# Nanobody design against a Methylobacterium HMA domain

The target was an HMA (heavy-metal-associated) domain-containing protein from Methylobacterium, possibly just one domain of the full protein. The site lay along two helices and their adjoining loops, where small and nonpolar residues mixed with a few charged ones.

Target sequence: MRSSGLRVATIPVEGMACLSCAASIKRAVKTIEGVSDAEVDLVRRSLRVSYPPGRTLLLDRVTTAIDGLGYKAGTPVIAP

Starting nanobody: EVQLVESGGGLVQAGGSLRLSCVASGIILSDGFQAWYRQPPGNERDWVATILGDLIFYADSVKGRFTVSRDNAKNTLYLQMNSLEPEDTATYYCWDLRYVIWGQGTLVTVSS

Predicted starting complex, target first:
């Protein structure tokens, strides 16, 4: 039931080293339609995003938002 | 229909100033995420500055020279460019994250 409803992707983020950086990334990503959850891992320097399947280009929008804050988004890794 | 229209570009001497405008229609800019990008001739599009609510971020190459602002009543994003250098020559674009749209761009040419 819930296991079929959402996709999870992890995106590496270079340049993210502080809590204010994490808050800005979460705020920016949450403006994207279709994002159900966004959590930042400062230790691993990554962003985890939950979203419904069928959202065309959502991950491209996420990586563009990260880049637009002056950080560098890596290639998203989609969980099975 | 959602549209962003850049204007204010032109030819300016090094050391000069220009103010670019980006007028939005069909969307409300306030409390959103907008950015300025630029594409120098023959080069890739580079990030210039971002406004996210009250927060403003600048590329190192423009810090102290460029200022971003937003007039919510006019639904308009601005880029004030001071102390322009020839390397600032580019087509400047505004961009909105929510709708993933770009304007048509406005050309800025800085002569030495």
């Amino acid at each position: 039931m819930r296991s079929s409803g959402l996709r999870v992707a992890t995106i590496p983020v270079e340049g993210m080293a502080c809590l204010s950086c994490a808050a800005s990334i979460k705020r920016a990503v949450k403006t994207i339609e279709g994002v159900s959850d966004a959590e930042v891992d400062l230790v691993r320097r990554s962003l985890r995003v939950s979203y419904p399947p069928g959202r065309t280009l959502l991950l491209d929008r996420v990586t563009t938002a990260i880049d637009g804050l002056g950080y560098k988004a890596g290639t998203p890794v989609i969980a099975p | 229909e959602v549209q962003l229209v850049e204007s204010g570009g032109g030819l300016v001497q090094a050391g000069g100033s220009l103010r670019l405008s980006c007028v939005a229609s069909g969307i409300i800019l306030s409390d959103g995420f907008q950015a300025w990008y630029r594409q120098p001739p023959g080069n890739e599009r580079d990030w210039v500055a971002t406004i996210l609510g009250d927060l403003i971020f600048y590329a190192d190459s423009v810090k102290g020279r460029f200022t971003v602002s937003r007039d919510n009543a006019k639904n308009t994003l601005y880029l004030q460019m001071n102390s322009l250098e020839p390397e600032d020559t580019a087509t400047y674009y505004c961009w909105d994250l929510r709708y993933v749209i770009w304007g048509q761009g406005t050309l800025v040419t800085v002569s030495s």

Every structure and effect here came from computing and comparing predicted complexes, and none was measured. In each trial, a script made one or two replacements in the best nanobody so far, called the template.

## 1. Positions 33 and 100

The predicted effect on binding of alanine in place of both Phe33 in CDR1 and Val100 in CDR3 was detrimental. Neither this variant nor the starting nanobody could be placed reliably on the target, so contacts could not explain the decline.

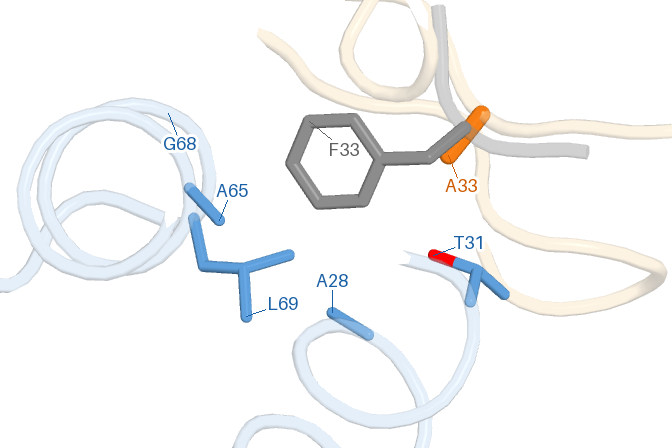
Alanine (orange) in place of Phe33 (gray), with target residues in blue, including Ala28, Ala65 and Leu69. Only one of the repeated predictions is pictured each time, with dashes for its possible hydrogen bonds; some don't hold up in repeat predictions, and the text doesn't count them.

## 2. Position 97

For the variant with glutamate in place of Leu97 in CDR3, predicted binding deteriorated. Again there was no dependable pose to interpret, and the starting nanobody remained the template.

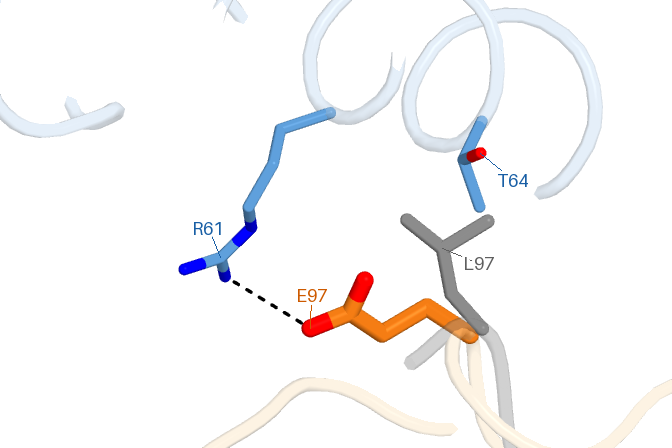
Glutamate in place of Leu97 near the target's Arg61 and Thr64, with the old binder laid onto the new pose.

## 3. Positions 52 and 57

What phenylalanine in place of Leu52 and valine in place of Phe57 did, basically, was boost predicted binding. A well-defined pose emerged, with Phe52 against the target's Arg27 and Ala28, and Val57 against its Leu69. Moving the aromatic ring within CDR2 may have helped the loop fit across both helices, though neither replacement was tried alone. Both entered the template.

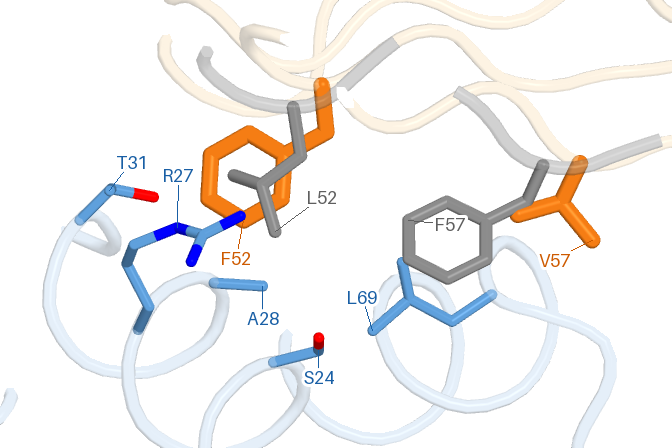
Phenylalanine in place of Leu52 and valine in place of Phe57, with the target's Arg27, Ala28 and Leu69.

## 4. Position 55

For aspartate in place of Leu55 in CDR2, the computed binding verdict was unfavorable. The leucine had only grazed the target's Ser24, Arg27 and Leu69, yet the pose became uncertain without it. Perhaps a charge was poorly tolerated beside that nonpolar Leu69, even with an arginine nearby.

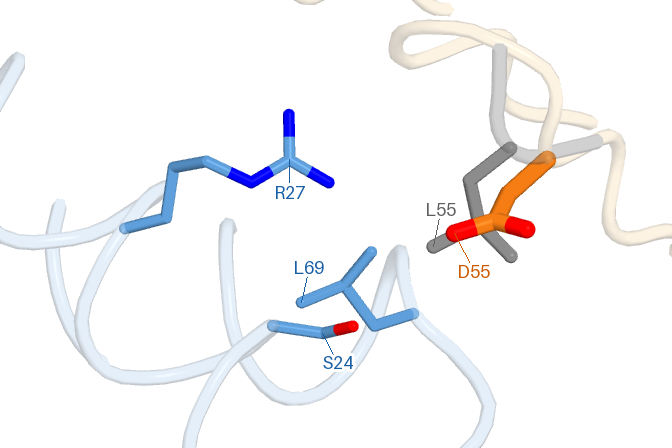
Aspartate in place of Leu55, with the target's Ser24, Arg27 and Leu69.

## 5. Positions 97 and 100

The modelled effect on binding of alanine in place of Leu97 and isoleucine in place of Val100 was strongly detrimental. Leu97 had rested against the target's Ile32, Arg61 and Ala65, and Val100 against the same arginine. The variant had no reliable pose. Lost bulk at position 97 was a plausible cause, but the isoleucine could also have contributed.

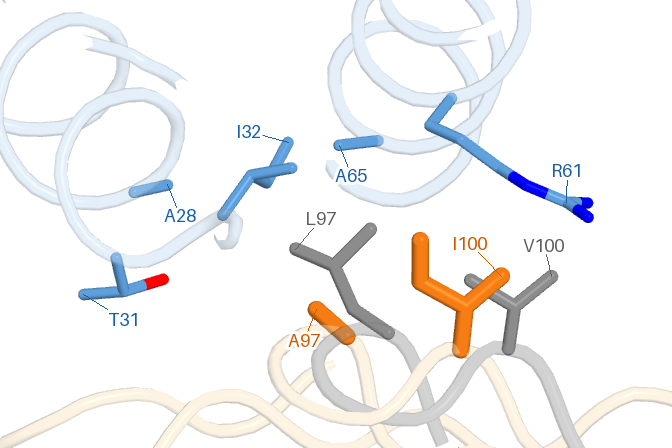
Alanine in place of Leu97 and isoleucine in place of Val100, with the target's Ile32, Arg61 and Ala65.

## 6. Position 95

With leucine in place of Trp95 in CDR3, binding was expected to deteriorate. The tryptophan had leaned on the target's Thr64, and the variant lacked a clear placement. A branched aliphatic side chain may have been a poor substitute for a flat ring.

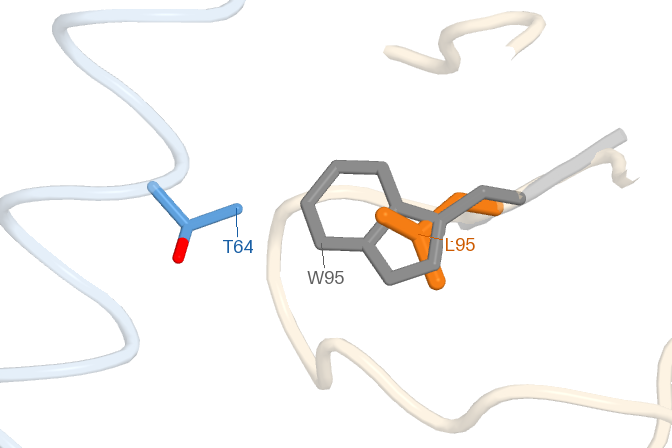
Leucine in place of Trp95, with the target's Thr64.

## 7. Position 52

What valine in place of Phe52 did was reduce predicted binding. The ring had covered the target's Arg27 and Ala28, and no trustworthy pose survived its removal. Valine is also hydrophobic, which suggested that size or shape mattered here.

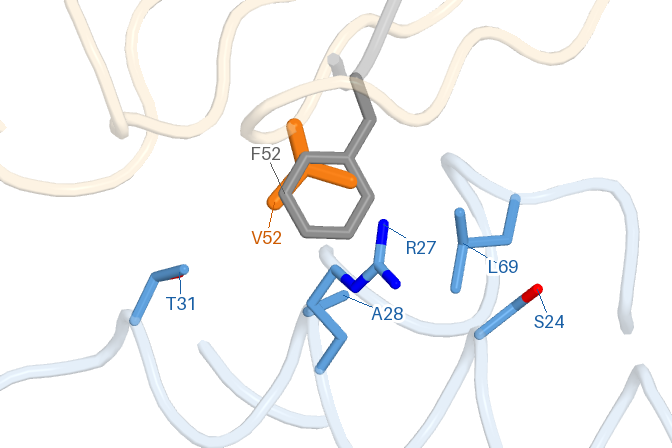
Valine in place of Phe52, with target residues including Arg27 and Ala28.

## 8. Positions 54 and 57

For glutamine in place of Asp54 and tyrosine in place of Val57, both in CDR2, the predicted binding verdict was unfavorable. Asp54 had lacked a consistent partner, while Val57 had touched the target's Leu69. The new pose was unresolved. Tyrosine may have crowded the contact, but its effect could not be separated from the glutamine's.

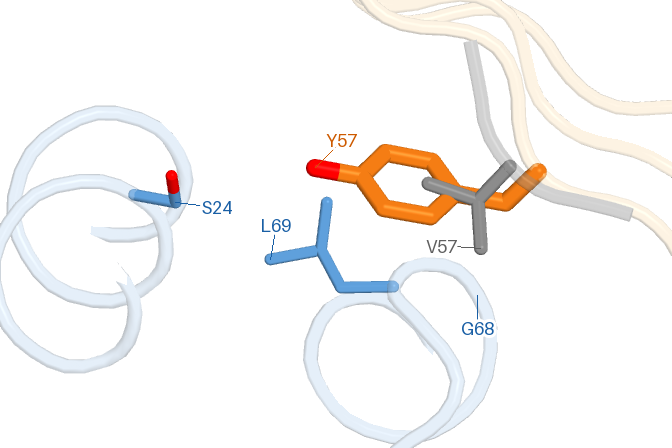
Tyrosine in place of Val57, with the target's Ser24, Gly68 and Leu69.

## 9. Positions 95 and 100

The computed effect on binding of glutamine in place of both Trp95 and Val100 was detrimental. These residues had met the target's Thr64 and Arg61, respectively, and the variant could not be positioned with confidence. Either polar replacement, or both, could have been responsible.

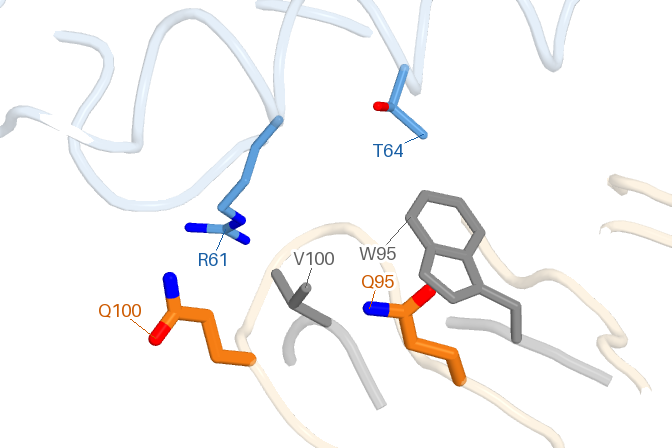
Glutamine in place of Trp95 and Val100, with the target's Arg61 and Thr64.

## 10. Position 33

For the variant with valine in place of Phe33, predicted binding deteriorated sharply. Phe33 had spanned the target's Ala28 on one helix and Ala65, Gly68 and Leu69 on the other, and the pose dissolved into uncertainty without it. Alanine and glycine leave room for a large ring, and valine was probably too short to fill that space.

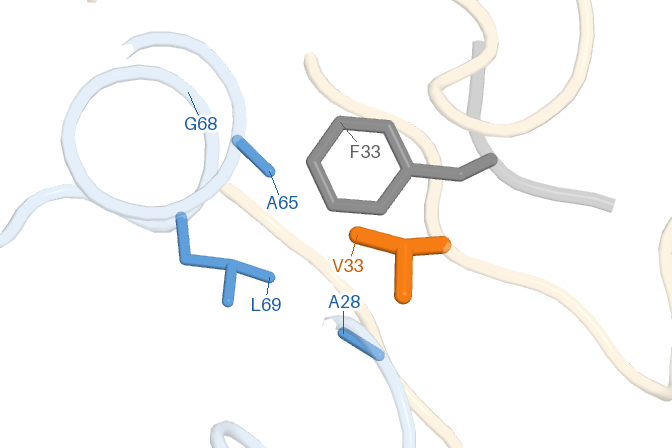
Valine in place of Phe33, with the target's Ala28, Ala65, Gly68 and Leu69.

## 11. Positions 53 and 97

What glutamate in place of Gly53 and tyrosine in place of Leu97 did was greatly boost predicted binding. Where the CDR2 glycine had made no lasting contact, Glu53 formed a salt bridge with the target's positively charged Arg27. Leu97 had touched the target's Ile32, Arg61 and Ala65, whereas Tyr97 lay against its Thr64 and Ala65.

Other contacts shifted too. The nanobody's Phe33 gained the target's Ile32 and lost its Gly68, Phe52 reached the target's Ser24 and Leu69, and framework Trp47 left the target's Gly70. The charge pair, the broader ring or both may have driven the gain, and both replacements were carried forward.

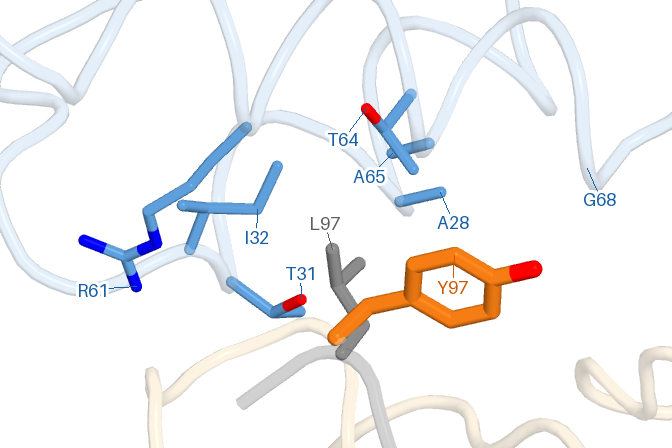
Tyrosine in place of Leu97, with target residues including Ile32, Arg61, Thr64 and Ala65.

## 12. Position 95

For phenylalanine in place of Trp95, the modelled binding verdict was favorable. The contacts did not explain it: Phe95 gave up the target's Thr64 without finding a stable partner, and the nanobody's Arg98 lost its contact with the target's Ile32 and a backbone hydrogen bond to its Arg61. Since leucine had fared worse here, an aromatic ring may have helped support CDR3. Phe95 joined the template.

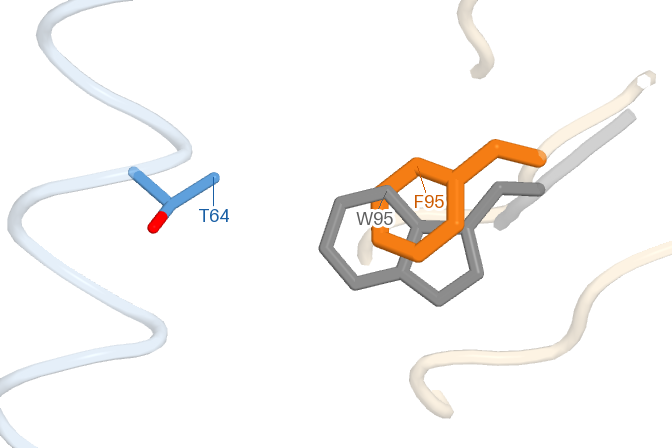
Phenylalanine in place of Trp95, with the target's Thr64.

## 13. Position 33

On this template, the predicted effect on binding of valine in place of Phe33 was strongly detrimental. The ring had been sitting among the target's Ala28, Ile32, Ala65 and Leu69, and shrinking it again left no credible pose. Gains elsewhere had apparently not made it dispensable.

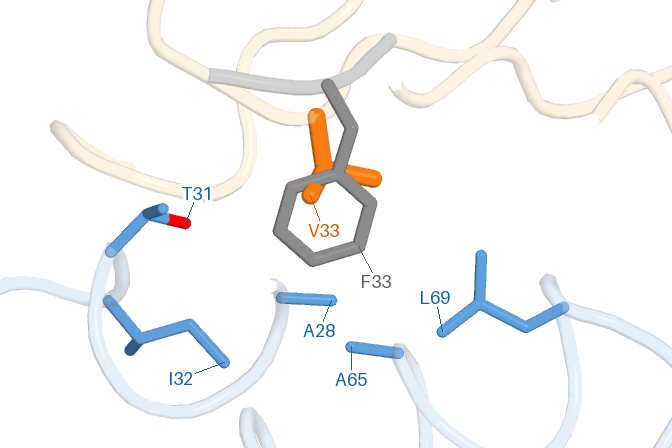
Valine in place of Phe33, with the target's Ala28, Ile32, Ala65 and Leu69.

## 14. Position 33

With tyrosine in place of Phe33, binding was expected to deteriorate severely. Tyrosine adds only a hydroxyl, yet the nanobody could no longer be placed reliably. The target side chains around the ring were nonpolar, so the hydroxyl may have lacked either room or a hydrogen-bond partner.

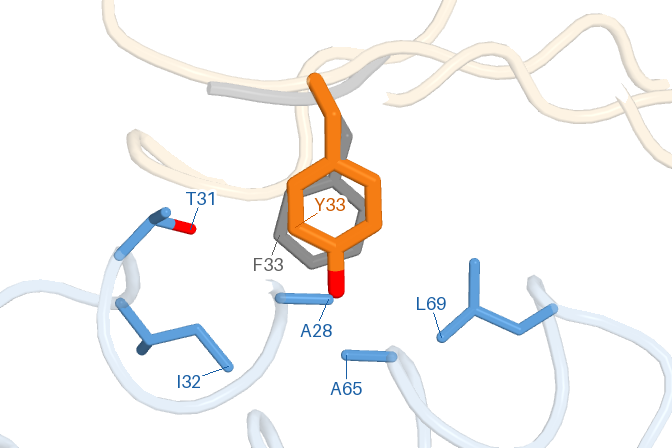
Tyrosine in place of Phe33, with the target's Ala28, Ile32, Ala65 and Leu69.

## 15. Position 52

What valine in place of Phe52 did this time was reduce predicted binding steeply. The ring had stretched across the target's Ser24, Arg27, Ala28 and Leu69, and the variant's pose was uncertain. Valine probably could not cover so broad a patch.

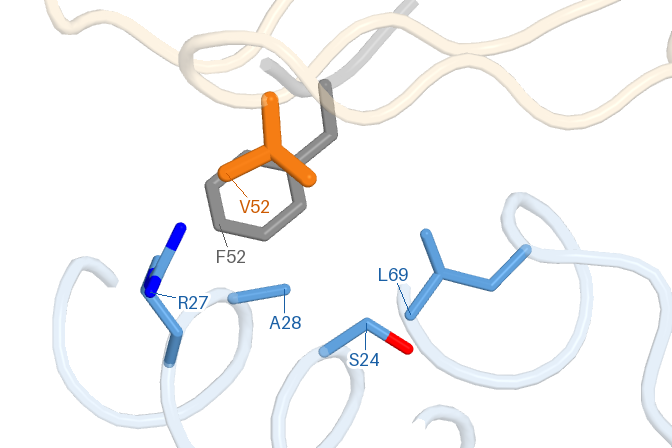
Valine in place of Phe52, with the target's Ser24, Arg27, Ala28 and Leu69.

## 16. Position 50

For valine in place of Thr50 in CDR2, the computed binding verdict was highly unfavorable. Thr50 had nestled against the target's Gly68 and hydrogen-bonded to its backbone, while the variant had no settled pose. Valine is nearly the same shape but has a methyl where threonine has a hydroxyl, which pointed to the hydrogen bond as the important feature.

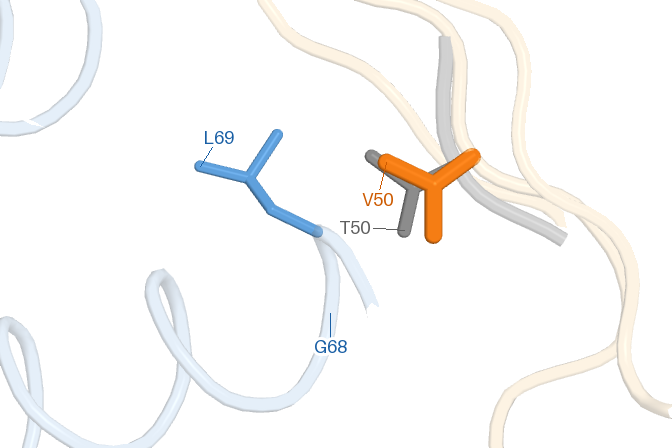
Valine in place of Thr50, with the target's Gly68 and Leu69.

## 17. Positions 33 and 97

The modelled effect on binding of tyrosine in place of Phe33 and asparagine in place of Tyr97 was severely detrimental. Phe33 had occupied the nonpolar patch between the helices, and Tyr97 had covered the target's Thr64 and Ala65. No dependable pose remained. Tyr33 alone had already caused a large decline, so the asparagine's share was unknown.

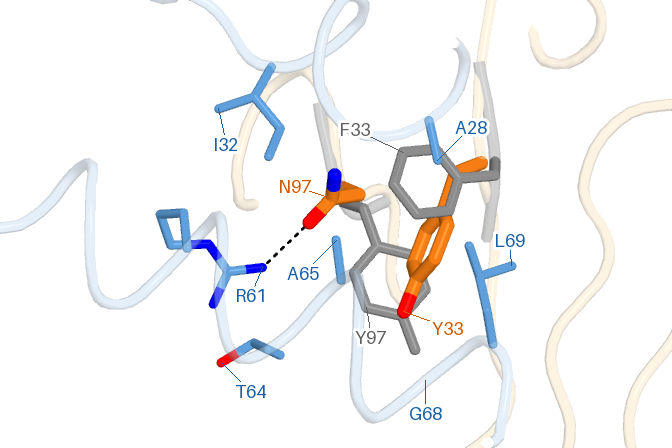
Tyrosine in place of Phe33 and asparagine in place of Tyr97, with target residues including Ala28, Thr64, Ala65 and Leu69.

## 18. Position 100

For the variant with asparagine in place of Val100, predicted binding improved. Asn100 lay against the target's Arg61 as valine had, and the nanobody's Arg98 regained its backbone hydrogen bond to that arginine. A small polar amide may have suited the charged neighbor or let CDR3 settle differently. Asn100 was kept in the template.

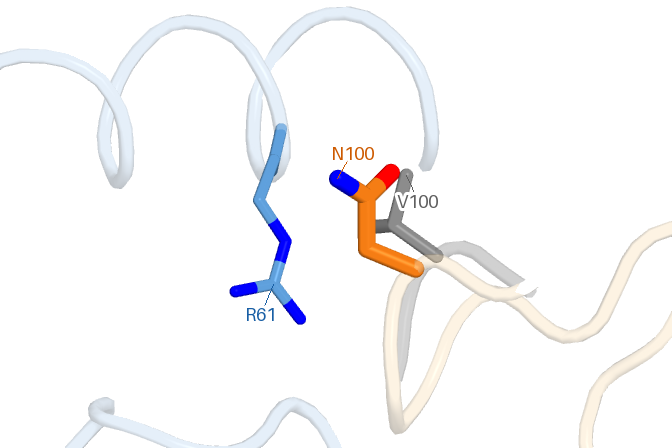
Asparagine in place of Val100, with the target's Arg61.

## 19. Position 52

What valine in place of Phe52 did on this template was greatly reduce predicted binding. Here the variant kept an interpretable pose. Phe52 had touched the target's Arg27 and Ala28, whereas Val52 touched its Ala28 and Leu69, and the nanobody's Phe33 picked up the target's Ile32. Those additions apparently could not make up for losing a ring against the arginine.

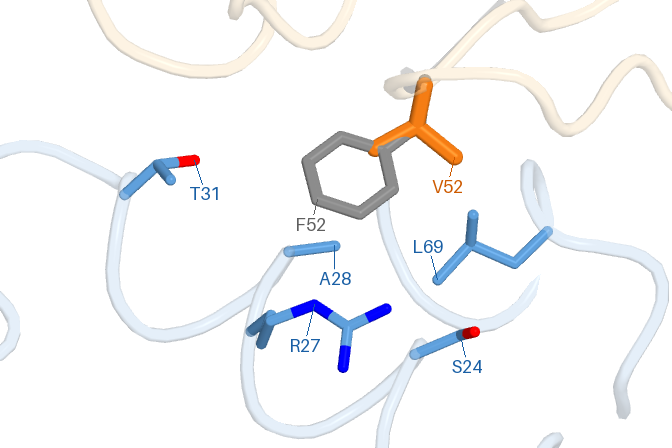
Valine in place of Phe52, with target residues including Arg27, Ala28 and Leu69.

## The resulting design

The best design was the template from trial 18, with a confidently modelled interface and far better predicted binding than the start. It carried the new residues Phe52, Glu53, Val57, Phe95, Tyr97 and Asn100.

Final nanobody: EVQLVESGGGLVQAGGSLRLSCVASGIILSDGFQAWYRQPPGNERDWVATIFEDLIVYADSVKGRFTVSRDNAKNTLYLQMNSLEPEDTATYYCFDYRYNIWGQGTLVTVSS

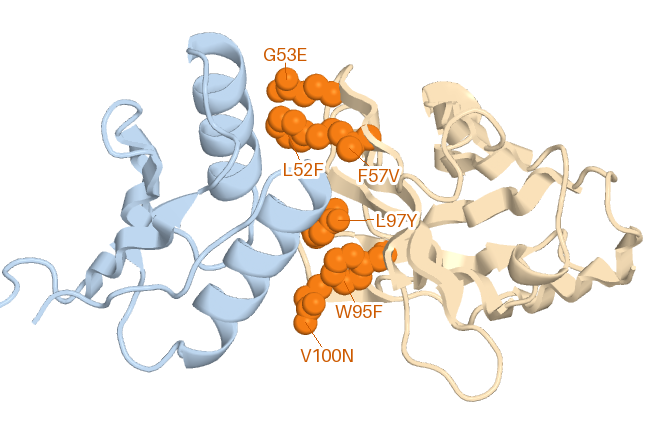
The whole final complex, with the target in pale blue, the nanobody in pale orange and the side chains that differ from the start as orange spheres.

## What this target wants from a binder

The predictions favored phenylalanine at nanobody positions 33 and 52. Phe33 bridged the target's helices at Ala28, Ala65 and Leu69, while Phe52 covered its Arg27 and Ala28. They also favored threonine at 50, hydrogen-bonded to the backbone of the target's Gly68, a residue that framework Trp47 touched as well. Glutamate at 53 paired with the target's Arg27 and a compact valine at 57 met its Leu69, though each arrived alongside another replacement.

In CDR3, the favored combination was phenylalanine at 95, which had no stable target contact, tyrosine at 97 against the target's Thr64 and Ala65, and asparagine at 100 beside its Arg61. The nanobody's Tyr97 and Arg98 both made backbone hydrogen bonds to that arginine. Arg98 also touched the target's Thr31 and bonded backbone to backbone with its Glu33, on which the nanobody's Tyr99 rested.

The predictions argued most strongly against valine at 33, 50 or 52 and tyrosine at 33. They also disfavored aspartate at 55, leucine at 95 and, in the starting nanobody, glutamate at 97. Overall, they favored hydroxyl-free rings over the nonpolar middle of the site, with polar groups placed where a target backbone or arginine could meet them.